Let me start with a tryptophan. It sits on a helix of the target, a polyketide cyclase from Bacteroidota, and it gives a binder something rare on a protein surface: a broad, flat, mostly greasy ring. A few positions earlier in the chain comes an aspartate, small and negatively charged. Our binder was a nanobody, and the question was which side chains suited that neighborhood.

Nobody made or tested any of these proteins; the structures, and every statement about binding, are computed predictions.

Here is the target, which may be one domain of a longer protein: MAFQISTSILINAPREKVWAIFSDFKAYPNWNPFIRSITGDLAVNKKFKAEIGTMKFSPTLKVFETNSELTWQGRLLFPGIFDGKHTFLLLENELGGTTFIQKEEFRGMLVPFLKKKLRTEIVAGFEDMNKKMKELVEQSEGK
And here is the nanobody we started from, our first parent sequence: QVQLVESGGGLVQPGRSLRLSCAASGYAVSDSLSAWYRQAPGKQRELVASINSNGSIYYADSVKGRFTISRDNGKNTVYLQMNSLKPEDTAVYYCNVGLHEYWGQGTQVTVSS

Here is the predicted structure of the unmutated complex.
Amino acid sequence: MAFQISTSILINAPREKVWAIFSDFKAYPNWNPFIRSITGDLAVNKKFKAEIGTMKFSPTLKVFETNSELTWQGRLLFPGIFDGKHTFLLLENELGGTTFIQKEEFRGMLVPFLKKKLRTEIVAGFEDMNKKMKELVEQSEGK
Amino acid sequence: QVQLVESGGGLVQPGRSLRLSCAASGYAVSDSLSAWYRQAPGKQRELVASINSNGSIYYADSVKGRFTISRDNGKNTVYLQMNSLKPEDTAVYYCNVGLHEYWGQGTQVTVSS
């Protein structure tokens, strides 16, 4: 059973500028209201450490495409019980802006029982981060 | 206490080069995005170049191919090499670290014949 959440926000800046702030993981504890920390070796197919909300886990990096995509996959409990795949996408539009997208795909036996709660809590977290990303990127354009 | 000291500004003729330095104390320049901003009279402050903790670099379109940002973690210093300077590059240049948190007092760059 699979269940997906997706949020997006328009950021008035090119993908390269968005990516520079997004990929600055050492700074996350200072500003990111949803992802409190990302540490460790960020290489494809390696585990790193993440603190998201109040949870700590060791996801595996799956995609790291500069200016375009970061995707990881993590087990939130035992295999097959509750797994998540988190994707960040940066899409360029014709006006020179960036659509910043966060997706989460949930799989496992507990998904049907947690679907409504997951949608409410995770969407709020995604949107909090999305708004802060927009604020930080666009703040550098003026006073 | 965090201090950022910019240096290397001045008056130069068009086509010449300058190298700006931002020496930091009390904050490691490798811990977050470091950036150079500039503000011309009557204009809003704009991001010129940045280098983040992972080494990813951004340049504004107006300076691509002419300016180079770099960082020396051992000296805790961020640099901006400015080549082929134009009158429109005239501005006060500010160093920023900590994602908008810490700012230098600025160094004037004037490009005029």
């Amino acid at each position: 059973m699979a269940f997906q959440i997706s949020t997006s926000i328009l950021i008035n800046a090119p993908r390269e500028k968005v990516w520079a702030i997004f990929s600055d993981f050492k700074a996350y504890p200072n500003w990111n209201p949803f992802i409190r920390s990302i540490t460790g070796d960020l290489a494809v197919n390696k585990k790193f450490k993440a603190e998201i909300g109040t949870m700590k886990f060791s996801p595996t990096l799956k995609v790291f495409e500069t200016n375009s995509e970061l995707t990881w996959q993590g087990r939130l409990l035992f295999p097959g019980i509750f797994d998540g795949k988190h994707t960040f996408l940066l899409l360029e539009n014709e006006l020179g802006g960036t659509t910043f997208i966060q997706k989460e795909e949930f799989r496992g036996m507990l998904v049907p029982f947690l679907k409504k709660k997951l949608r409410t809590e995770i969407v709020a977290g995604f949107e909090d981060m999305n708004k802060k990303m927009k604020e930080l990127v666009e703040q550098s354009e003026g006073k | 206490q965090v201090q950022l000291v910019e240096s290397g500004g001045g008056l130069v003729q068009p086509g010449r080069s300058l190298r700006l330095s931002c020496a930091a104390s009390g904050y490691a320049v490798s811990d977050s995005l470091s950036a150079w901003y500039r503000q011309a009279p009557g204009k809003q402050r704009e991001l010129v170049a940045s280098i983040n903790s992972n080494g990813s670099i951004y340049y504004a379109d107006s300076v691509k191919g002419r300016f180079t940002i770099s960082r020396d973690n051992g000296k805790n210093t961020v640099y901006l090499q400015m080549n082929s300077l134009k009158p429109e590059d005239t501005a006060v240049y500010y160093c920023n670290v900590g994602l908008h948190e810490y700012w230098g007092q600025g160094t004037q760059v004037t490009v005029s014949s």

I'll number both chains straight along the sequences shown, so these aren't standard antibody numbers. The tryptophan is the target's Trp31, and the aspartate is its Asp24. In the starting model, the binder's Leu99, in CDR3, packed against Trp31. Leu33 in CDR1 lay on the target's Ala20 and Ile21, and its backbone hydrogen-bonded to Asp24. In CDR2, Asn52 and Ser53 also bonded with the Asp24 region, while Tyr58 covered the target's Glu16 and Lys17.

The first design carried the mutation S50R. Ser50, in CDR2, only grazed the target's Ala20. Under S50R, binding to the target was predicted to be far worse. The model found no placement it could trust, so there were no new contacts to read. Arginine is much larger than serine and charged, and was probably hard to fit beside a small alanine.

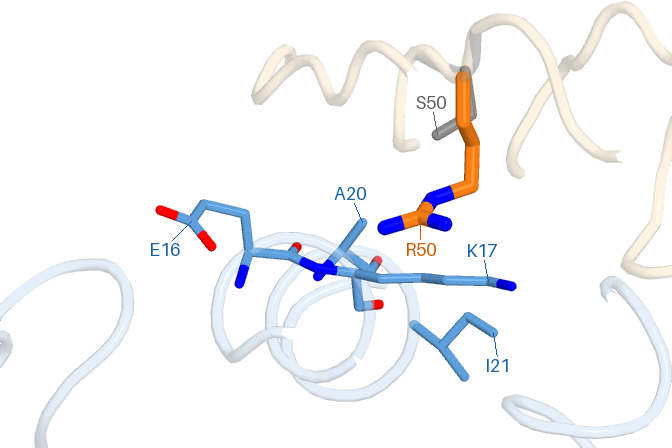
S50R modelled on the parent's pose, near the target's Glu16, Lys17, Ala20 and Ile21, with the old side chain gray, the new one orange and the target blue. Here and below, any dashes link polar atoms that lie close in one sampled model; only those that persist from model to model count as bonds in the text.

The next design, from the same parent, was L99F, at the leucine that rested on Trp31. In simulations of the complex, the L99F variant was predicted to bind far less favorably than the parent sequence. Again no reliable pose emerged. Phenylalanine is bulkier than leucine but just as greasy, and the old contact with Trp31 doesn't explain so large a predicted loss.

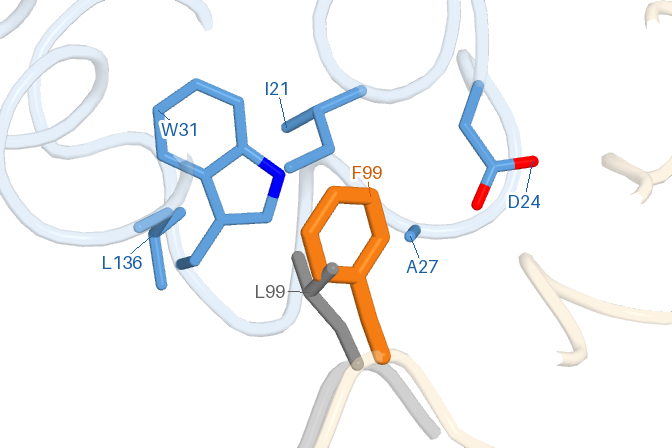
L99F modelled on the parent's pose, with the target's Ile21, Asp24, Ala27, Trp31 and Leu136.

Then came S53D. Ser53 hydrogen-bonded to Asp24 through both its backbone and its side chain, and lay against the target's Lys26. The S53D variant was predicted to lose a great deal of affinity, with its position on the target left uncertain. A second negative charge facing Asp24 would likely repel it.

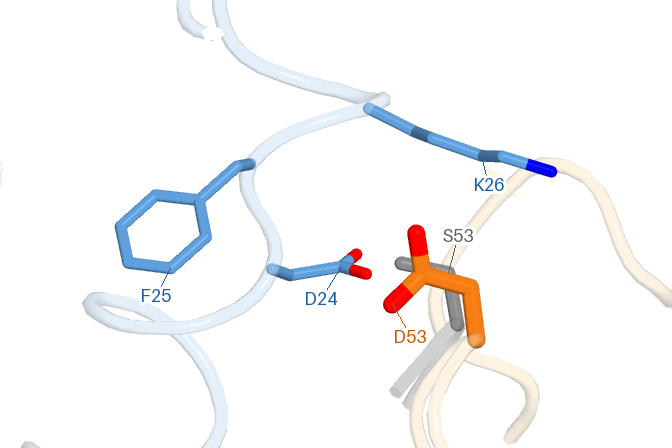
S53D modelled on the parent's pose, with the target's Asp24, Phe25 and Lys26.

We moved to CDR1 with D31I. Asp31 made only light contact with the target's Lys26 and Ala27. Under D31I, binding was predicted to be far worse, and the model could not settle the complex. Isoleucine offers a lysine neither charge nor polarity, so the swap probably suited that spot poorly.

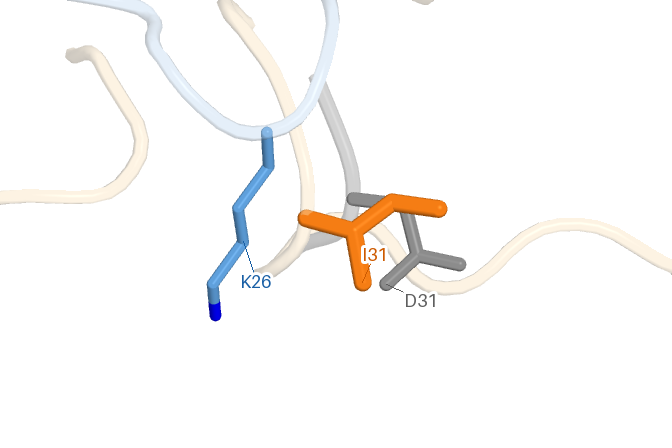
D31I beside the target's Lys26.

Its neighbor was next, with S32T. Ser32 brushed the target's Asp24 and Ala27. In the simulated complex, the S32T variant was predicted to bind far less favorably than the parent sequence, without a dependable pose. Threonine keeps the hydroxyl and adds one methyl group; such light contacts don't explain so large a predicted loss.

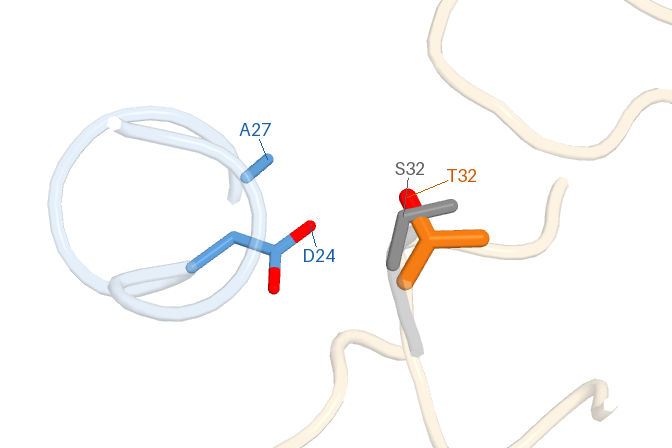
S32T near the target's Asp24 and Ala27.

Back at Ser53, with its two bonds to Asp24 and its contact with Lys26, the mutation was S53R. The S53R variant was expected to lose much of its affinity, and no clear arrangement came out of the modelling. Arginine's charge could attract Asp24, but it would also face the positive Lys26, and the side chain is far longer than serine's.

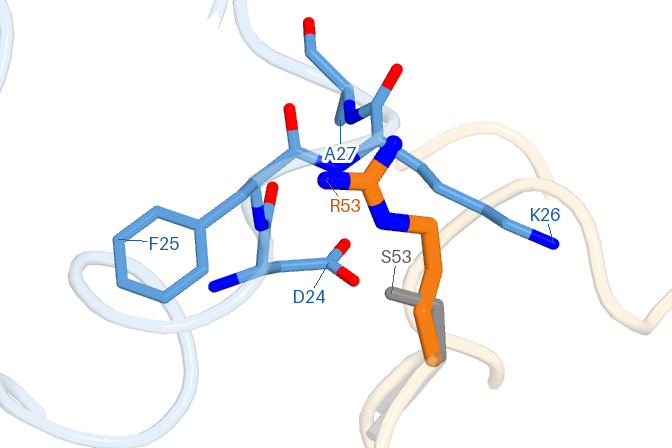
S53R modelled on the parent's pose, with the target's Asp24, Phe25, Lys26 and Ala27.

The same serine then became asparagine, S53N, which is polar and uncharged. Under S53N, predicted binding was far worse once more, and the pose was not trustworthy. Charge can't be the whole story here. All three replacements were larger than serine, so a tight fit is a reasonable guess, though the contacts don't prove it.

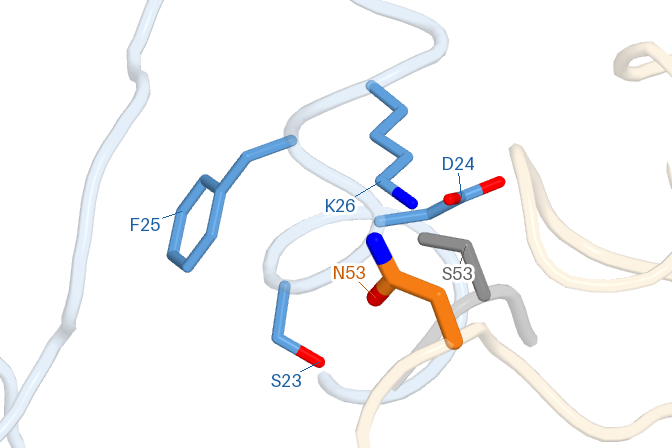
S53N with the target's Ser23, Asp24, Phe25 and Lys26.

Y58W came next. Tyr58, at the far end of CDR2, lay over the target's Glu16 and Lys17. In simulations, the Y58W variant was predicted to bind far less favorably than the parent sequence, and its placement was unclear. Tryptophan is still aromatic, but it is bulkier and lacks tyrosine's hydroxyl; either difference might matter.

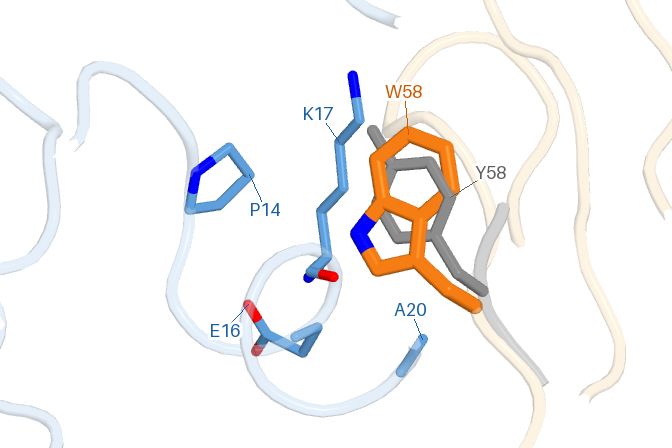
Y58W with the target's Pro14, Glu16, Lys17 and Ala20.

We returned to CDR3 with L99Y, again replacing the leucine on Trp31. The L99Y variant was predicted to gain a great deal of affinity, and it became the new parent sequence. Tyr99 packed on the target's Ile21, Asp24, Ala27, Trp31 and Leu136, and hydrogen-bonded to Asp24. That came despite the loss of a bond from the binder's His100 to the backbone of Leu136. Tyrosine probably worked because it joins a ring for the greasy residues to a hydroxyl for the acid.

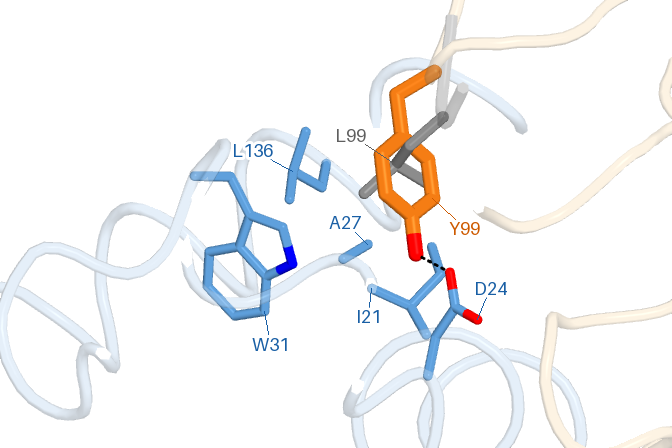
L99Y with the target's Ile21, Asp24, Ala27, Trp31 and Leu136.

On that parent, two mutations came together: D31N and H100G. Asp31 now formed a salt bridge with the target's Lys26, and His100 packed on its Gln139 and Ser140. With both changes, binding was predicted to be about the same, so the parent stayed. Asn31 only skimmed Lys26 and Ala27, and Gly100 had no lasting contact. The lost contacts may have been worth little, or one change may have offset the other; the pair can't tell us which.

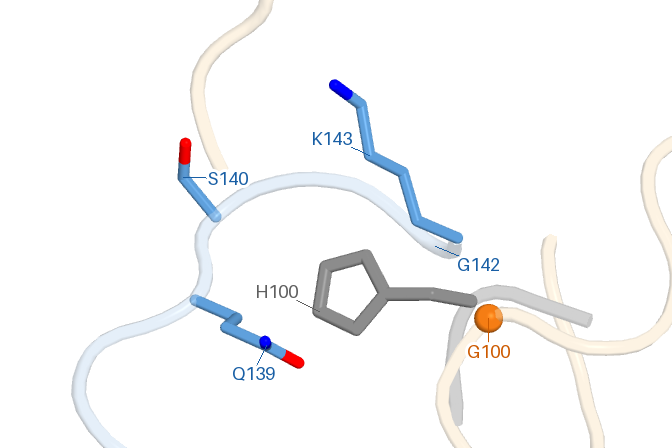
H100G with the target's Gln139, Ser140, Gly142 and Lys143.

Another pair followed: N54R and H100Y. In CDR2, Asn54 had bonded to the backbone of the target's Ser23, while His100 still lay on Gln139 and Ser140. In the simulated complex, this variant was predicted to bind more favorably than the parent sequence, and both mutations were carried forward. Arg54 reached over Ser23, Phe25, Leu42 and Phe64. Tyr100 kept the contacts with Gln139 and Ser140 and bonded to the backbone of Leu136. Both side chains are large and may simply have covered more surface, but the credit stays shared.

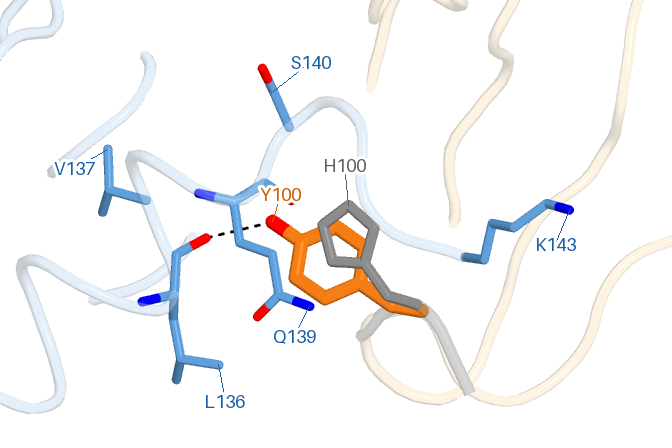
H100Y with the target's Leu136, Val137, Gln139, Ser140 and Lys143.

CDR1 then took a double change, D31V with S32Y. In this parent, both old residues made only slight contact, Asp31 with Lys26 and Ala27, Ser32 with Asp24 and Ala27. The D31V, S32Y variant was predicted to lose a great deal of affinity, and no convincing pose was found. Valine, like isoleucine earlier, has nothing polar for Lys26, and tyrosine is much bulkier than serine. We can't divide the blame.

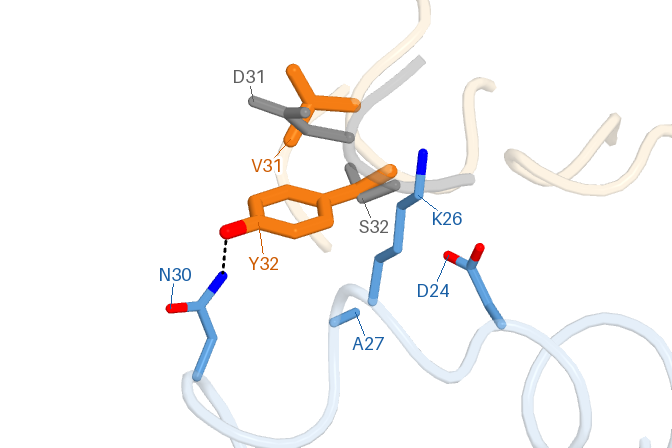
S32Y and D31V with the target's Asp24, Lys26, Ala27 and Asn30.

R54G then changed the new arginine by itself, removing a side chain that covered Ser23, Phe25, Leu42 and Phe64. Under R54G, binding was predicted to be essentially unaffected, and the parent kept its arginine. Gly54 made no steady contact with the target. The arginine's broad coverage apparently added little, perhaps because a flexible, charged chain gains little from lying on greasy residues.

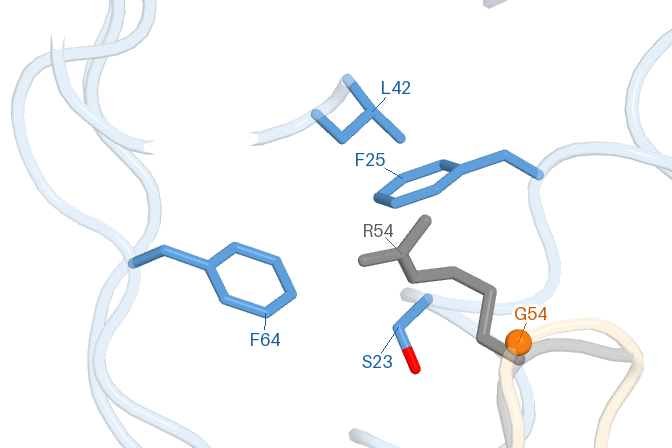
R54G with the target's Ser23, Phe25, Leu42 and Phe64.

Next came S32G together with Y99L. Ser32 just touched Asp24 and Ala27, while Tyr99 held its wide patch around Trp31 and its bond to Asp24. In simulations, the double variant was predicted to bind less favorably than the parent sequence. Leu99 kept only Ile21 and Leu136, Gly32 still grazed Asp24, and the binder's Tyr37 came away from Ser140. Losing the ring and hydroxyl at 99 fits the result, though glycine at 32 may have contributed.

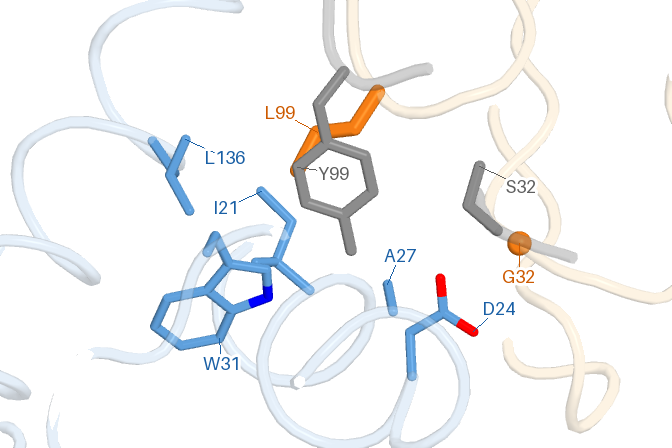
Y99L and S32G with the target's Ile21, Asp24, Ala27, Trp31 and Leu136.

In CDR2, the mutation was S56N. Ser56 lightly touched the target's Trp19, Ala20 and Ser23. The S56N variant was predicted to gain affinity, and it became the parent sequence. Asn56 kept those light touches and added Thr66, while the binder's Leu33 settled onto Ile21. The longer polar side chain probably suited the serine and threonine there, though the changes in contact were small.

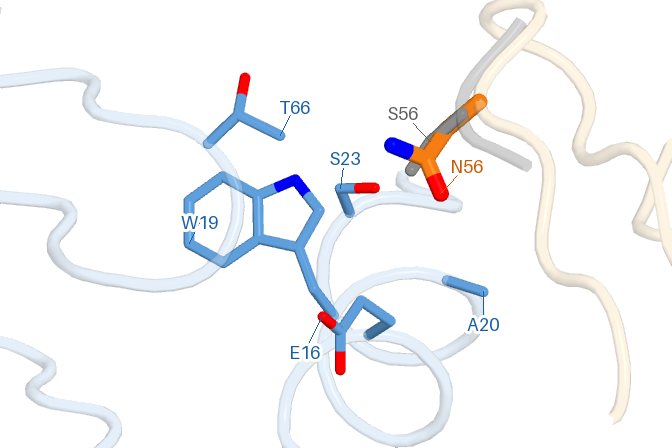
S56N with the target's Glu16, Trp19, Ala20, Ser23 and Thr66.

Tyr58, still lying on Glu16 and Lys17, was then changed by Y58R. Under Y58R, predicted binding was far worse, with no reliable pose. Arginine might have attracted Glu16, but it gave up the aromatic ring and set a positive charge near Lys17.

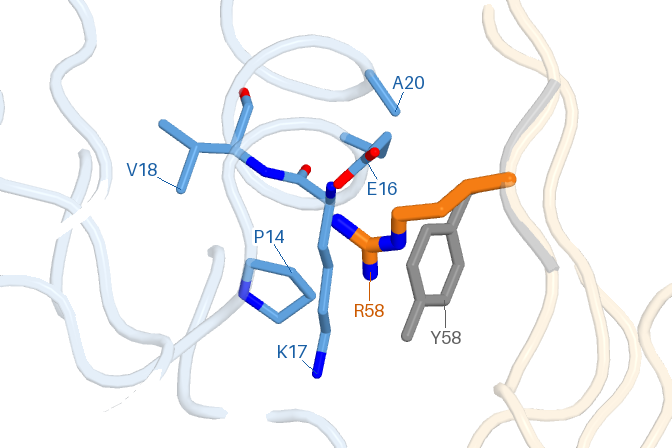
Y58R modelled on the parent's pose, with the target's Glu16, Lys17 and Ala20 among the residues drawn.

In CDR1, L33Y replaced the leucine that packed on Ala20 and Ile21 and whose backbone bonded to Asp24. In the modelled complex, the L33Y variant was predicted to bind far less favorably than the parent sequence, and its pose could not be trusted. Tyrosine is larger and more polar than leucine, so it probably fitted poorly against those two greasy residues.

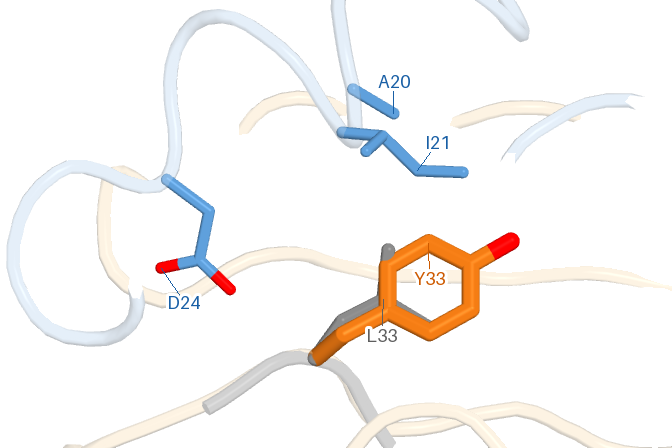
L33Y with the target's Ala20, Ile21 and Asp24.

Then came Y99W, at the tyrosine that touched Ile21, Asp24, Ala27, Trp31 and Leu136 and bonded to Asp24. The Y99W variant was predicted to lose a great deal of affinity. Trp99 kept Ile21 and the bond to Asp24 but lost Ala27, Trp31 and Leu136. Asn56 gained a bond to Ser23, while Leu33 let go of Ile21. The larger ring system probably could not sit where tyrosine had.

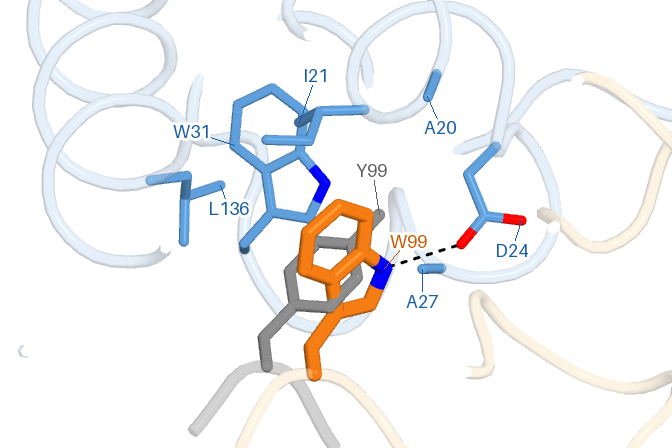
Y99W with the target's Ala20, Ile21, Asp24, Ala27, Trp31 and Leu136.

That left the S56N design as the best overall. It differed from the start by L99Y, N54R, H100Y and S56N, and its predicted binding was far better: QVQLVESGGGLVQPGRSLRLSCAASGYAVSDSLSAWYRQAPGKQRELVASINSRGNIYYADSVKGRFTISRDNGKNTVYLQMNSLKPEDTAVYYCNVGYYEYWGQGTQVTVSS

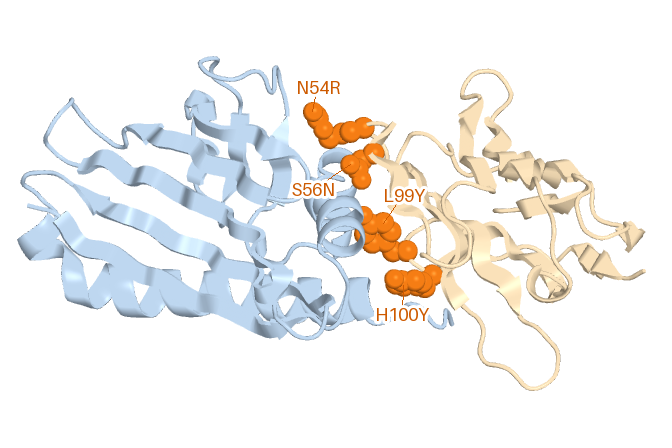
The whole final complex, target pale blue and binder pale orange, with the side chains that differ from the start as orange spheres.

So what did this target want from a binder? The predictions favored tyrosine at 99 above all: a ring among Ile21, Ala27, Trp31 and Leu136, with a hydroxyl that could reach Asp24. Leucine gave less, and phenylalanine and tryptophan did badly. Nearby, they favored a compact greasy leucine at 33 and a small serine at 53, where acid, base and amide all failed. At 58 they favored tyrosine over Glu16 and Lys17, rather than tryptophan or arginine.

Around the edges, asparagine at 56 helped. Tyrosine at 100 came with a better design, but it arrived alongside Arg54, so its share is only likely. Position 54 looked forgiving, since glycine did as well as arginine. At 31, facing Lys26, the greasy replacements went with heavy predicted losses, one of them in a pair, while asparagine was tolerated alongside a second change. Serine was the safest choice at 32, for reasons the contacts don't show, and at 50 a bulky, charged arginine was best avoided. Asn52, which bonded to Ala20 and Ser23, was never varied, so keeping it is prudent rather than proven.